Nanobody mutations against an aphid inhibitor of apoptosis

The target is death-associated inhibitor of apoptosis 1-like, from Aphidinae.

Target sequence: MGSFAMNILQCTVGCRSLVLLVHENSDPEYPQYTSFLSRLKTFDSHPARSCQDKYSLAASGFTYTGTEDLVQCHYCGLLLGQWEENDEVWQQHALHNPKCVFVLLYKGMEFIENVKNEFNLKRSDNRGI

Starting nanobody, numbered sequentially along the chain: EVQLLESGGGEVQPGGSLRLSCAASGFTFSSYSMHWYRQAPGKQREWVSTIWASGRTYYASSVKGRFTISRDNAKNTLYLQMSSLRAEDTAVYYCAKSITGPERYFLIKYWGQGTLVTVKP

Predicted starting complex, target first:
Amino acid sequence: MGSFAMNILQCTVGCRSLVLLVHENSDPEYPQYTSFLSRLKTFDSHPARSCQDKYSLAASGFTYTGTEDLVQCHYCGLLLGQWEENDEVWQQHALHNPKCVFVLLYKGMEFIENVKNEFNLKRSDNRGI
Amino acid sequence: EVQLLESGGGEVQPGGSLRLSCAASGFTFSSYSMHWYRQAPGKQREWVSTIWASGRTYYASSVKGRFTISRDNAKNTLYLQMSSLRAEDTAVYYCAKSITGPERYFLIKYWGQGTLVTVKP
Repeated sequence: MGSFAMNILQCTVGCRSLVLLVHENSDPEYPQYTSFLSRLKTFDSHPARSCQDKYSLAASGFTYTGTEDLVQCHYCGLLLGQWEENDEVWQQHALHNPKCVFVLLYKGMEFIENVKNEFNLKRSDNRGI
Repeated sequence: EVQLLESGGGEVQPGGSLRLSCAASGFTFSSYSMHWYRQAPGKQREWVSTIWASGRTYYASSVKGRFTISRDNAKNTLYLQMSSLRAEDTAVYYCAKSITGPERYFLIKYWGQGTLVTVKP
């Protein structure tokens, strides 16, 4: 924890933005779900037919809300549902809240930027020619 | 600016009912998902229910079957009909608005002041 935070503080100008983001969001919204196992336990009633498995969802910071496929990030509070077959859990988390500190700490800024770039490329392709 | 004003809280006996209201202004109400959260003394704020712009509703498992979220877009008002109330439902209830429109996800940015619901033992 301290080593990762100190490394962020020593980065370039972009890292100064990251330091502010982490500093302003230093605590999870739901700290009782900080452990993977505590999050996994919320998925006992999660539909077995879901395309995204409970282990991937819990590992990505989500808890199950108890209704349909709606999950909530324990850290940033993002609520996300209507999951599609091809949705990759970390990518969807980063896409819909690129400022989530849990995503930053576990996947890193490069991952978040790559997800943003993929979204922009798909949007350019979809706007037509 | 976004304003959310809750009302309808009060004291009620176990098994009783209350209807909470949230008057909204400062944004196009019909375009956004709206939410109820609650916070019991000494606990974290907990998601209770969501209604999408489409009218689709979601409920936390602890309230499913007892609470009904609804909205009146003509009056810019969000409602929570609570029935079969229990002692564990005692909390300050907050109206909340996401920063996004009618999509499959939401992040809460705007909160009301809260209205206290007390279920007497």

All structures and binding effects here are computed rather than measured, and may be mistaken.

Should the binder carry K109D, its affinity for the target is predicted to rise. Neither lysine nor aspartate makes a lasting target contact at this CDR3 position, although the binder's Glu103 gains a backbone hydrogen bond to target Gln82. The charge reversal may act indirectly, through the shape of the loop. This mutant becomes the parent, the design on which further mutations are made and judged.

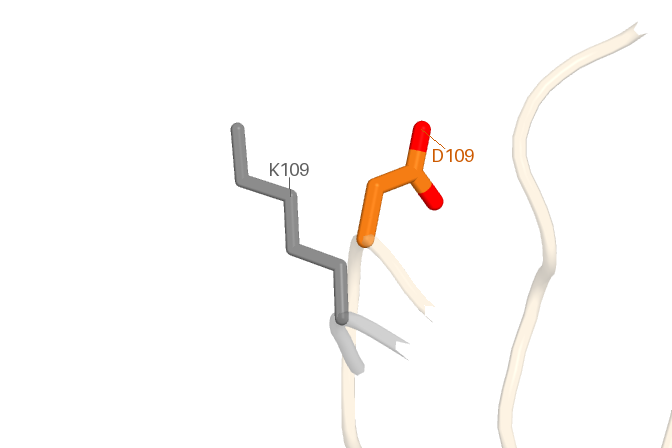
K109D, with the old side chain gray and the new one orange; target residues, blue in close-ups, are too distant to be drawn here. Only one of the repeated predictions is pictured each time, with dashes for its possible hydrogen bonds; a bond that most other predictions lack is treated as absent in the text.

Given Y58I in CDR2, the binder is expected to bind the target more readily. Tyr58 hydrogen-bonds to target Glu68 and lies against Glu68 and Leu70, whereas Ile58 rests on target Thr67 alone. A compact hydrophobic group may suit this target loop better, even with fewer contacts. Y58I is kept.

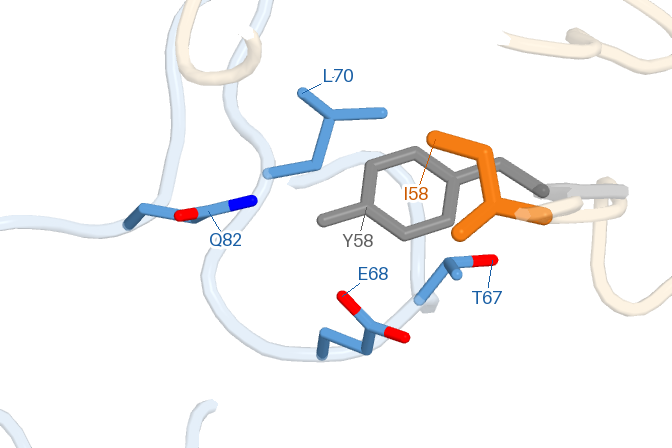
Y58I beside target Thr67, Glu68, Leu70 and Gln82.

For mutant Y105N, predicted affinity is far lower than the parent's. In CDR3, Tyr105 covers target Leu78, Leu80 and His96, while the small, polar asparagine reaches only His96. Contacts come and go elsewhere, but the likeliest cost is uncovering the two leucines. Tyr105 stays.

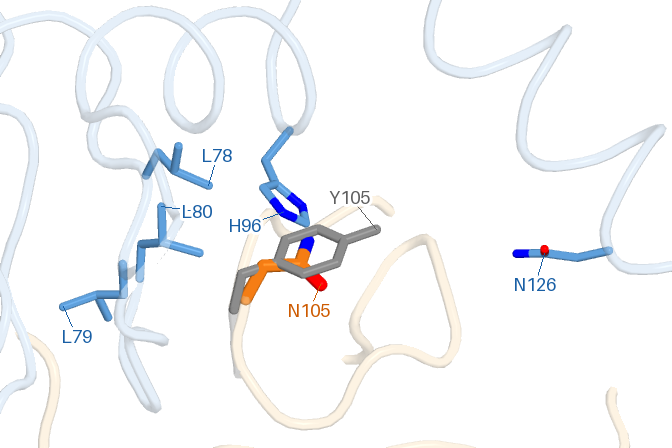
Y105N beside target Leu78, Leu80 and His96.

Relative to the parent, I58K makes the modelled interaction far weaker. Ile58 touches target Thr67, but the lysine mutant cannot be placed reliably on the target, so there are no new contacts to interpret. A positive charge evidently brings no net benefit despite the nearby target Glu68, and the mutation is dropped.

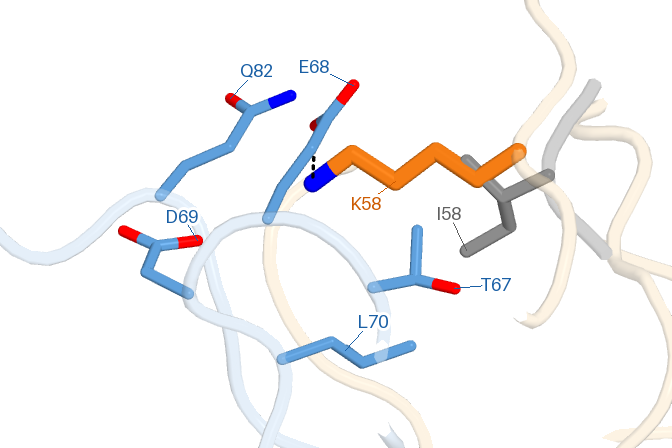
I58K with target Thr67, Glu68, Asp69 and Leu70.

If the binder carries L107F in CDR3, its affinity is expected to fall sharply. Leu107 sits against target Leu78 and Asn97. Phenylalanine keeps only Leu78, and the binder's Tyr105 loses its own contact with that residue. The bulkier ring may crowd a surface that the two binder residues share. Leu107 is retained.

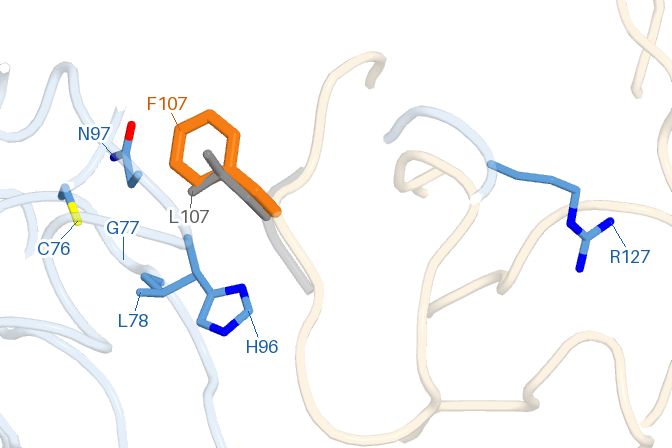
L107F near target Leu78, His96 and Asn97.

With R104T and D109S together, the binder is predicted to bind much less readily. Arg104, in CDR3, lies along target Leu80 and Gln82, hydrogen-bonds to Gly81 and Gln92, and forms a salt bridge with Asp87. The binder's Asp109 has no stable partner on the target. This mutant yields no trustworthy arrangement of the complex, and the comparison cannot separate its two mutations. Neither is kept.

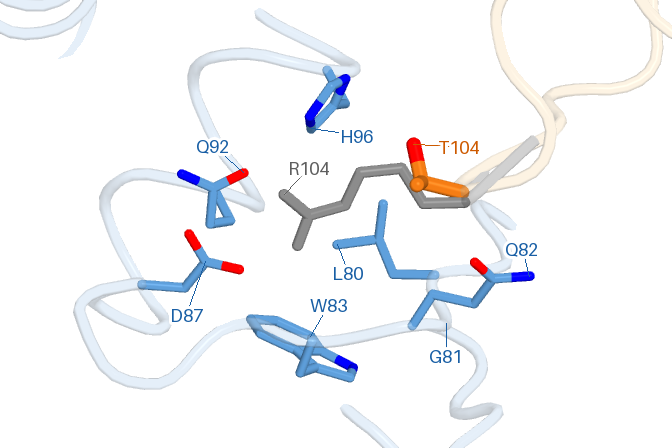
R104T among target Leu80, Gly81, Gln82, Asp87 and Gln92.

Mutant I58L has a computed affinity similar to the parent's. Leucine preserves isoleucine's contact with target Thr67 and adds one with Glu68. The position seems to accept either branching pattern in an aliphatic side chain of this size. The parent keeps Ile58.

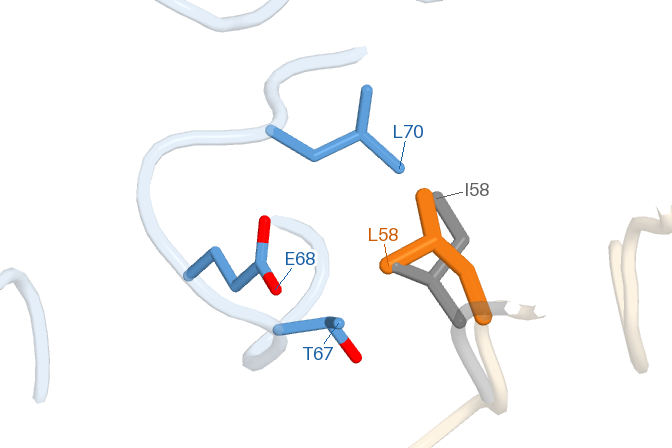
I58L beside target Thr67, Glu68 and Leu70.

Compared with the parent, R104H makes the predicted interaction much weaker. Histidine retains the main-chain hydrogen bond with target Gly81 and the contact with Gln82, and it newly touches and hydrogen-bonds to His96. It gives up target Leu80, Asp87 and Gln92, however, probably because it is too short to span the surface that arginine covers. Arg104 stays.

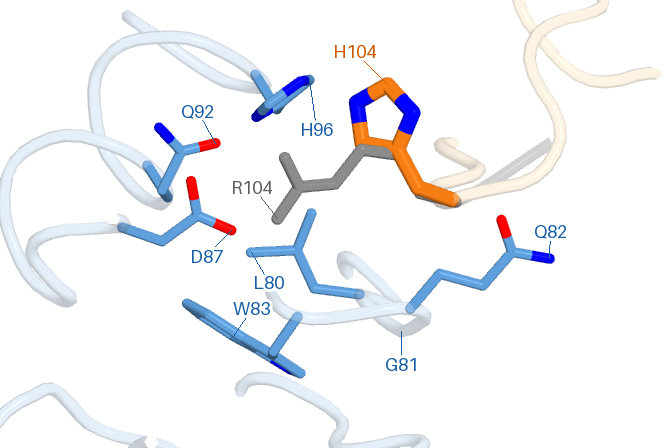
R104H with target Gly81, Gln82, Asp87 and His96.

Should the binder carry R104T alone, its modelled affinity falls steeply. Of arginine's contacts, only the main-chain bond to target Gly81 and the packing against Gln82 survive, which again suggests insufficient reach. R104T is thus enough to cause a large predicted loss without D109S, and it is discarded.

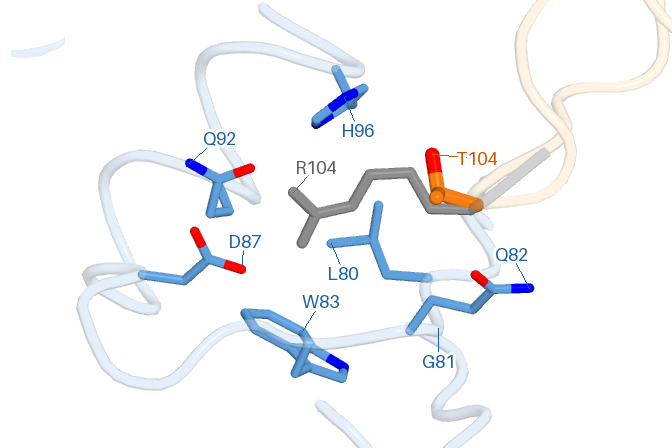
R104T with target Leu80, Gly81, Gln82 and Asp87.

Bearing Y105W, the binder is expected to bind less readily. Tryptophan meets target Leu78, Leu80 and His96 just as tyrosine does, and adds a hydrogen bond to His96. The contacts do not explain the loss, though the larger ring may fit less comfortably. The parent is unchanged.

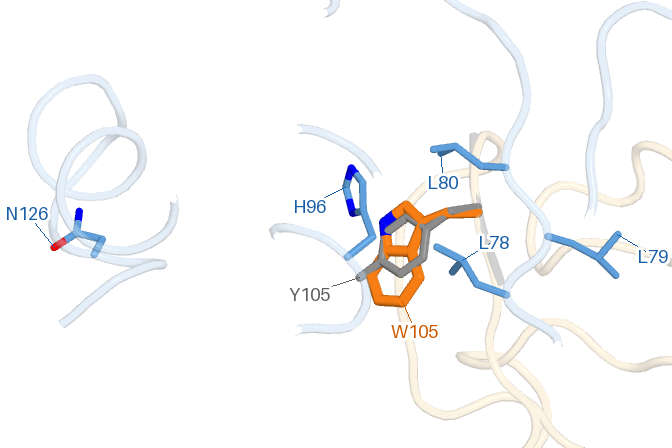
Y105W beside target Leu78, Leu80 and His96.

For the CDR2 double mutant A53S and I58Y, predicted affinity is lower. Position 53 holds no lasting target contact with either residue. Tyr58 keeps target Thr67 and regains Leu70 and Glu68, hydrogen bond included. The result agrees with the earlier preference for isoleucine, although A53S may contribute. Both mutations are dropped.

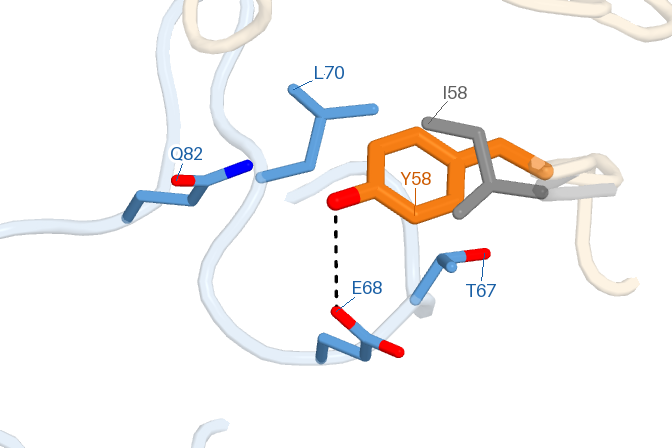
I58Y near target Thr67, Glu68 and Leu70.

Relative to the parent, Y105K makes the computed interaction far weaker. The mutant has no dependable binding geometry, so its contacts are unknown. A flexible, charged chain is presumably a poor substitute for the ring that covers target Leu78, Leu80 and His96. Tyr105 remains.

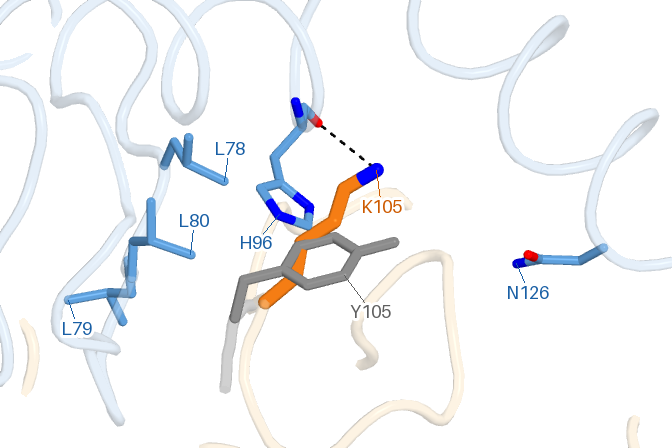
Y105K with target Leu78, Leu80 and His96.

If the binder carries P102S, its affinity is predicted to rise. Neither residue engages the target steadily from this CDR3 position, so contacts offer no explanation. Proline restricts the backbone, and replacing it may let the neighbouring binder residues settle more easily. P102S joins K109D and Y58I in the parent.

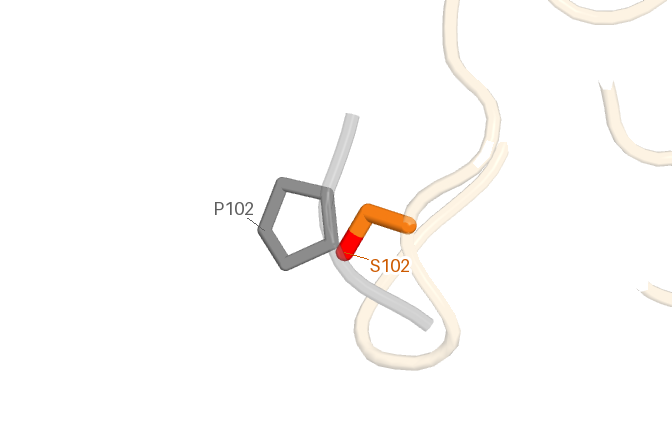
P102S, with no target residue near enough to be drawn.

Given E103D, the binder is expected to bind much as before. Glu103, in CDR3, only grazes target Gln82, while Asp103 makes a backbone hydrogen bond to it. Shortening the side chain while keeping its charge appears to matter little, and the parent stays as it is.

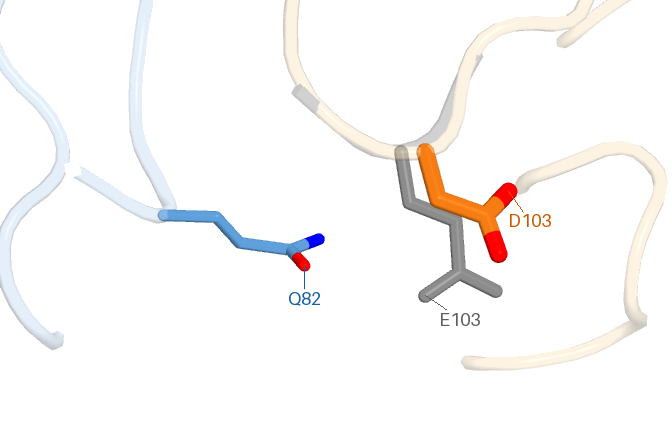
E103D beside target Gln82.

For the mutant combining W52S and E103D, modelled affinity is higher. Position 52, in CDR2, has no persistent target contact before or after, and position 103 just brushes target Gln82 in both designs. The binder's Arg56 gains a contact with Gln82. Meanwhile its Arg104 loses the hydrogen bond to target Gln92, Tyr105 loses target Leu80, and Phe106 loses target Leu70. These exchanges do not readily explain a gain. Since E103D alone changes little, removing the bulky tryptophan probably matters, either by itself or together with Asp103. Both mutations are carried forward.

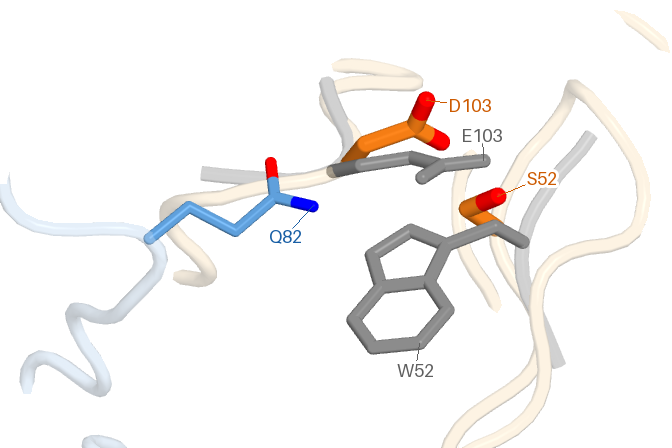
W52S and E103D with target Gln82.

Against this parent, L107H makes the predicted interaction weaker. Histidine keeps target Asn97 but loses Leu78, and the binder's Tyr105 again parts from Leu78. New hydrogen bonds from binder Gln44 to target Gln32 and from binder Arg104 to target Gln92 do not compensate. As with phenylalanine, a ring here seems to disturb the packing around target Leu78. Leu107 stays.

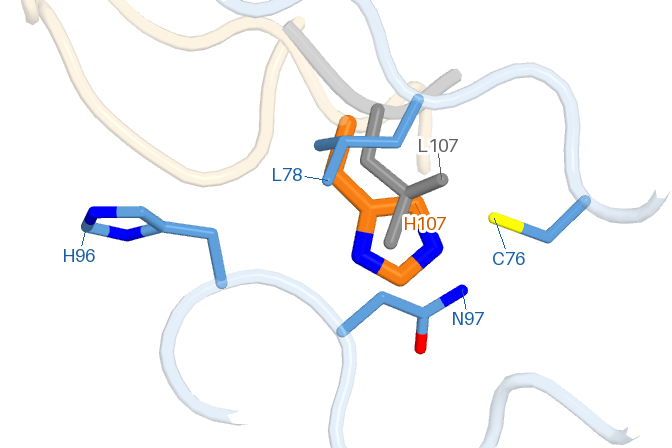
L107H near target Cys76, Leu78, His96 and Asn97.

Should the binder carry Y59R and Y105P, its affinity is expected to fall a long way. In CDR2, Arg59 preserves tyrosine's backbone hydrogen bond to target Thr67. Pro105 keeps target His96 but loses Leu78, and although some packing is gained elsewhere, the binder's Arg104 loses its main-chain pairing with target Gly81. Proline may distort this stretch of CDR3, but its effect is not isolated from that of Y59R. Neither is kept.

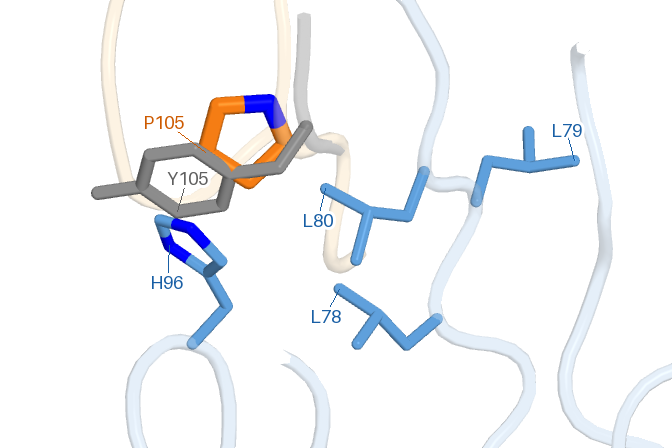
Y105P beside target Leu78, Leu79, Leu80 and His96.

With R104Y, the binder is predicted to bind about as readily as the parent. Tyrosine gives up the salt bridge to target Asp87 and the side-chain hydrogen bond to Gly81, but keeps the main-chain bond to Gly81 and the contact with Gln82. It also lies against target Leu80 and His96 and hydrogen-bonds to His96. Being larger than histidine or threonine, it may cover enough surface to offset the lost charge, though those two were tried on an earlier parent. Arg104 is retained.

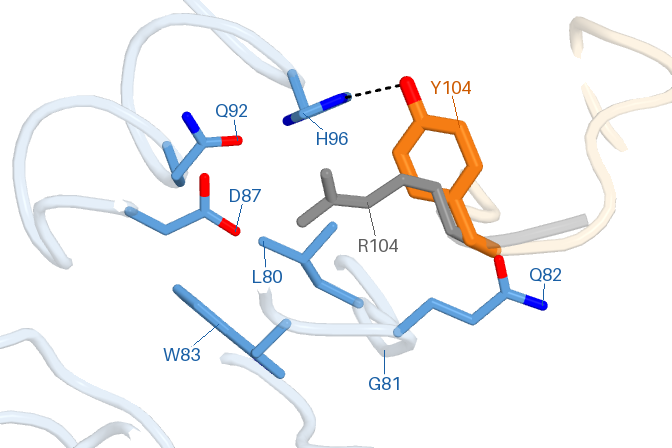
R104Y among target Leu80, Gly81, Gln82, Asp87 and His96.

The best design overall carries W52S, Y58I, P102S, E103D and K109D, and its predicted binding is far stronger than that of the starting nanobody.

Final sequence: EVQLLESGGGEVQPGGSLRLSCAASGFTFSSYSMHWYRQAPGKQREWVSTISASGRTIYASSVKGRFTISRDNAKNTLYLQMSSLRAEDTAVYYCAKSITGSDRYFLIDYWGQGTLVTVKP

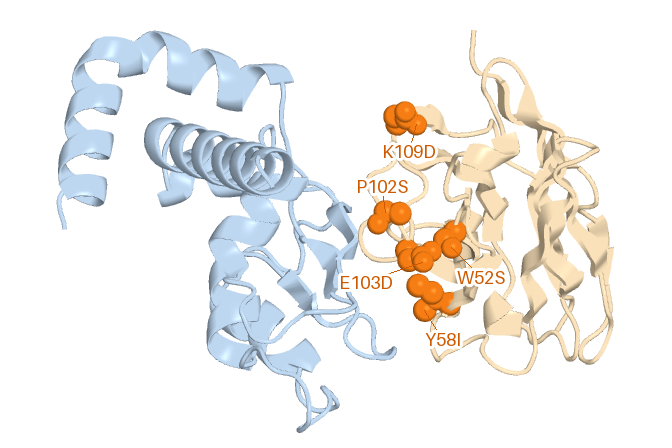
The final complex, with the target pale blue, the binder pale orange and the side chains that differ from the start as orange spheres.

The predictions favor a binder whose CDR3 runs along the target strand containing Leu78 to Leu80, with main-chain hydrogen bonds from binder Phe106 to target Leu79 and from binder Arg104 to target Gly81. Binder position 104 does best with a large side chain, either arginine reaching target Asp87 or tyrosine reaching Leu80 and His96. Position 105 favors tyrosine over target Leu78 and His96, and position 107 favors leucine against target Leu78 and Asn97.

Supporting contacts, whose side-chain needs are largely untested, come from binder Trp47 on target Thr67, Leu70 and Leu79, and from the salt bridge between binder Arg56 and target Glu68. Binder Gln44 and Arg45 meet target Tyr30, while binder Tyr59 and Ser61 make backbone hydrogen bonds to target Thr67. At the margins, the predictions favor isoleucine or leucine at binder position 58, serine at 102, aspartate at 109, and Ser52 together with Asp103.

They disfavor histidine or threonine at 104; asparagine, lysine, tryptophan and probably proline at 105; phenylalanine or histidine at 107; and lysine or, less severely, tyrosine at 58. An added hydrogen bond does not by itself promise better predicted binding to this target, where the size and shape of a side chain appear to count for more.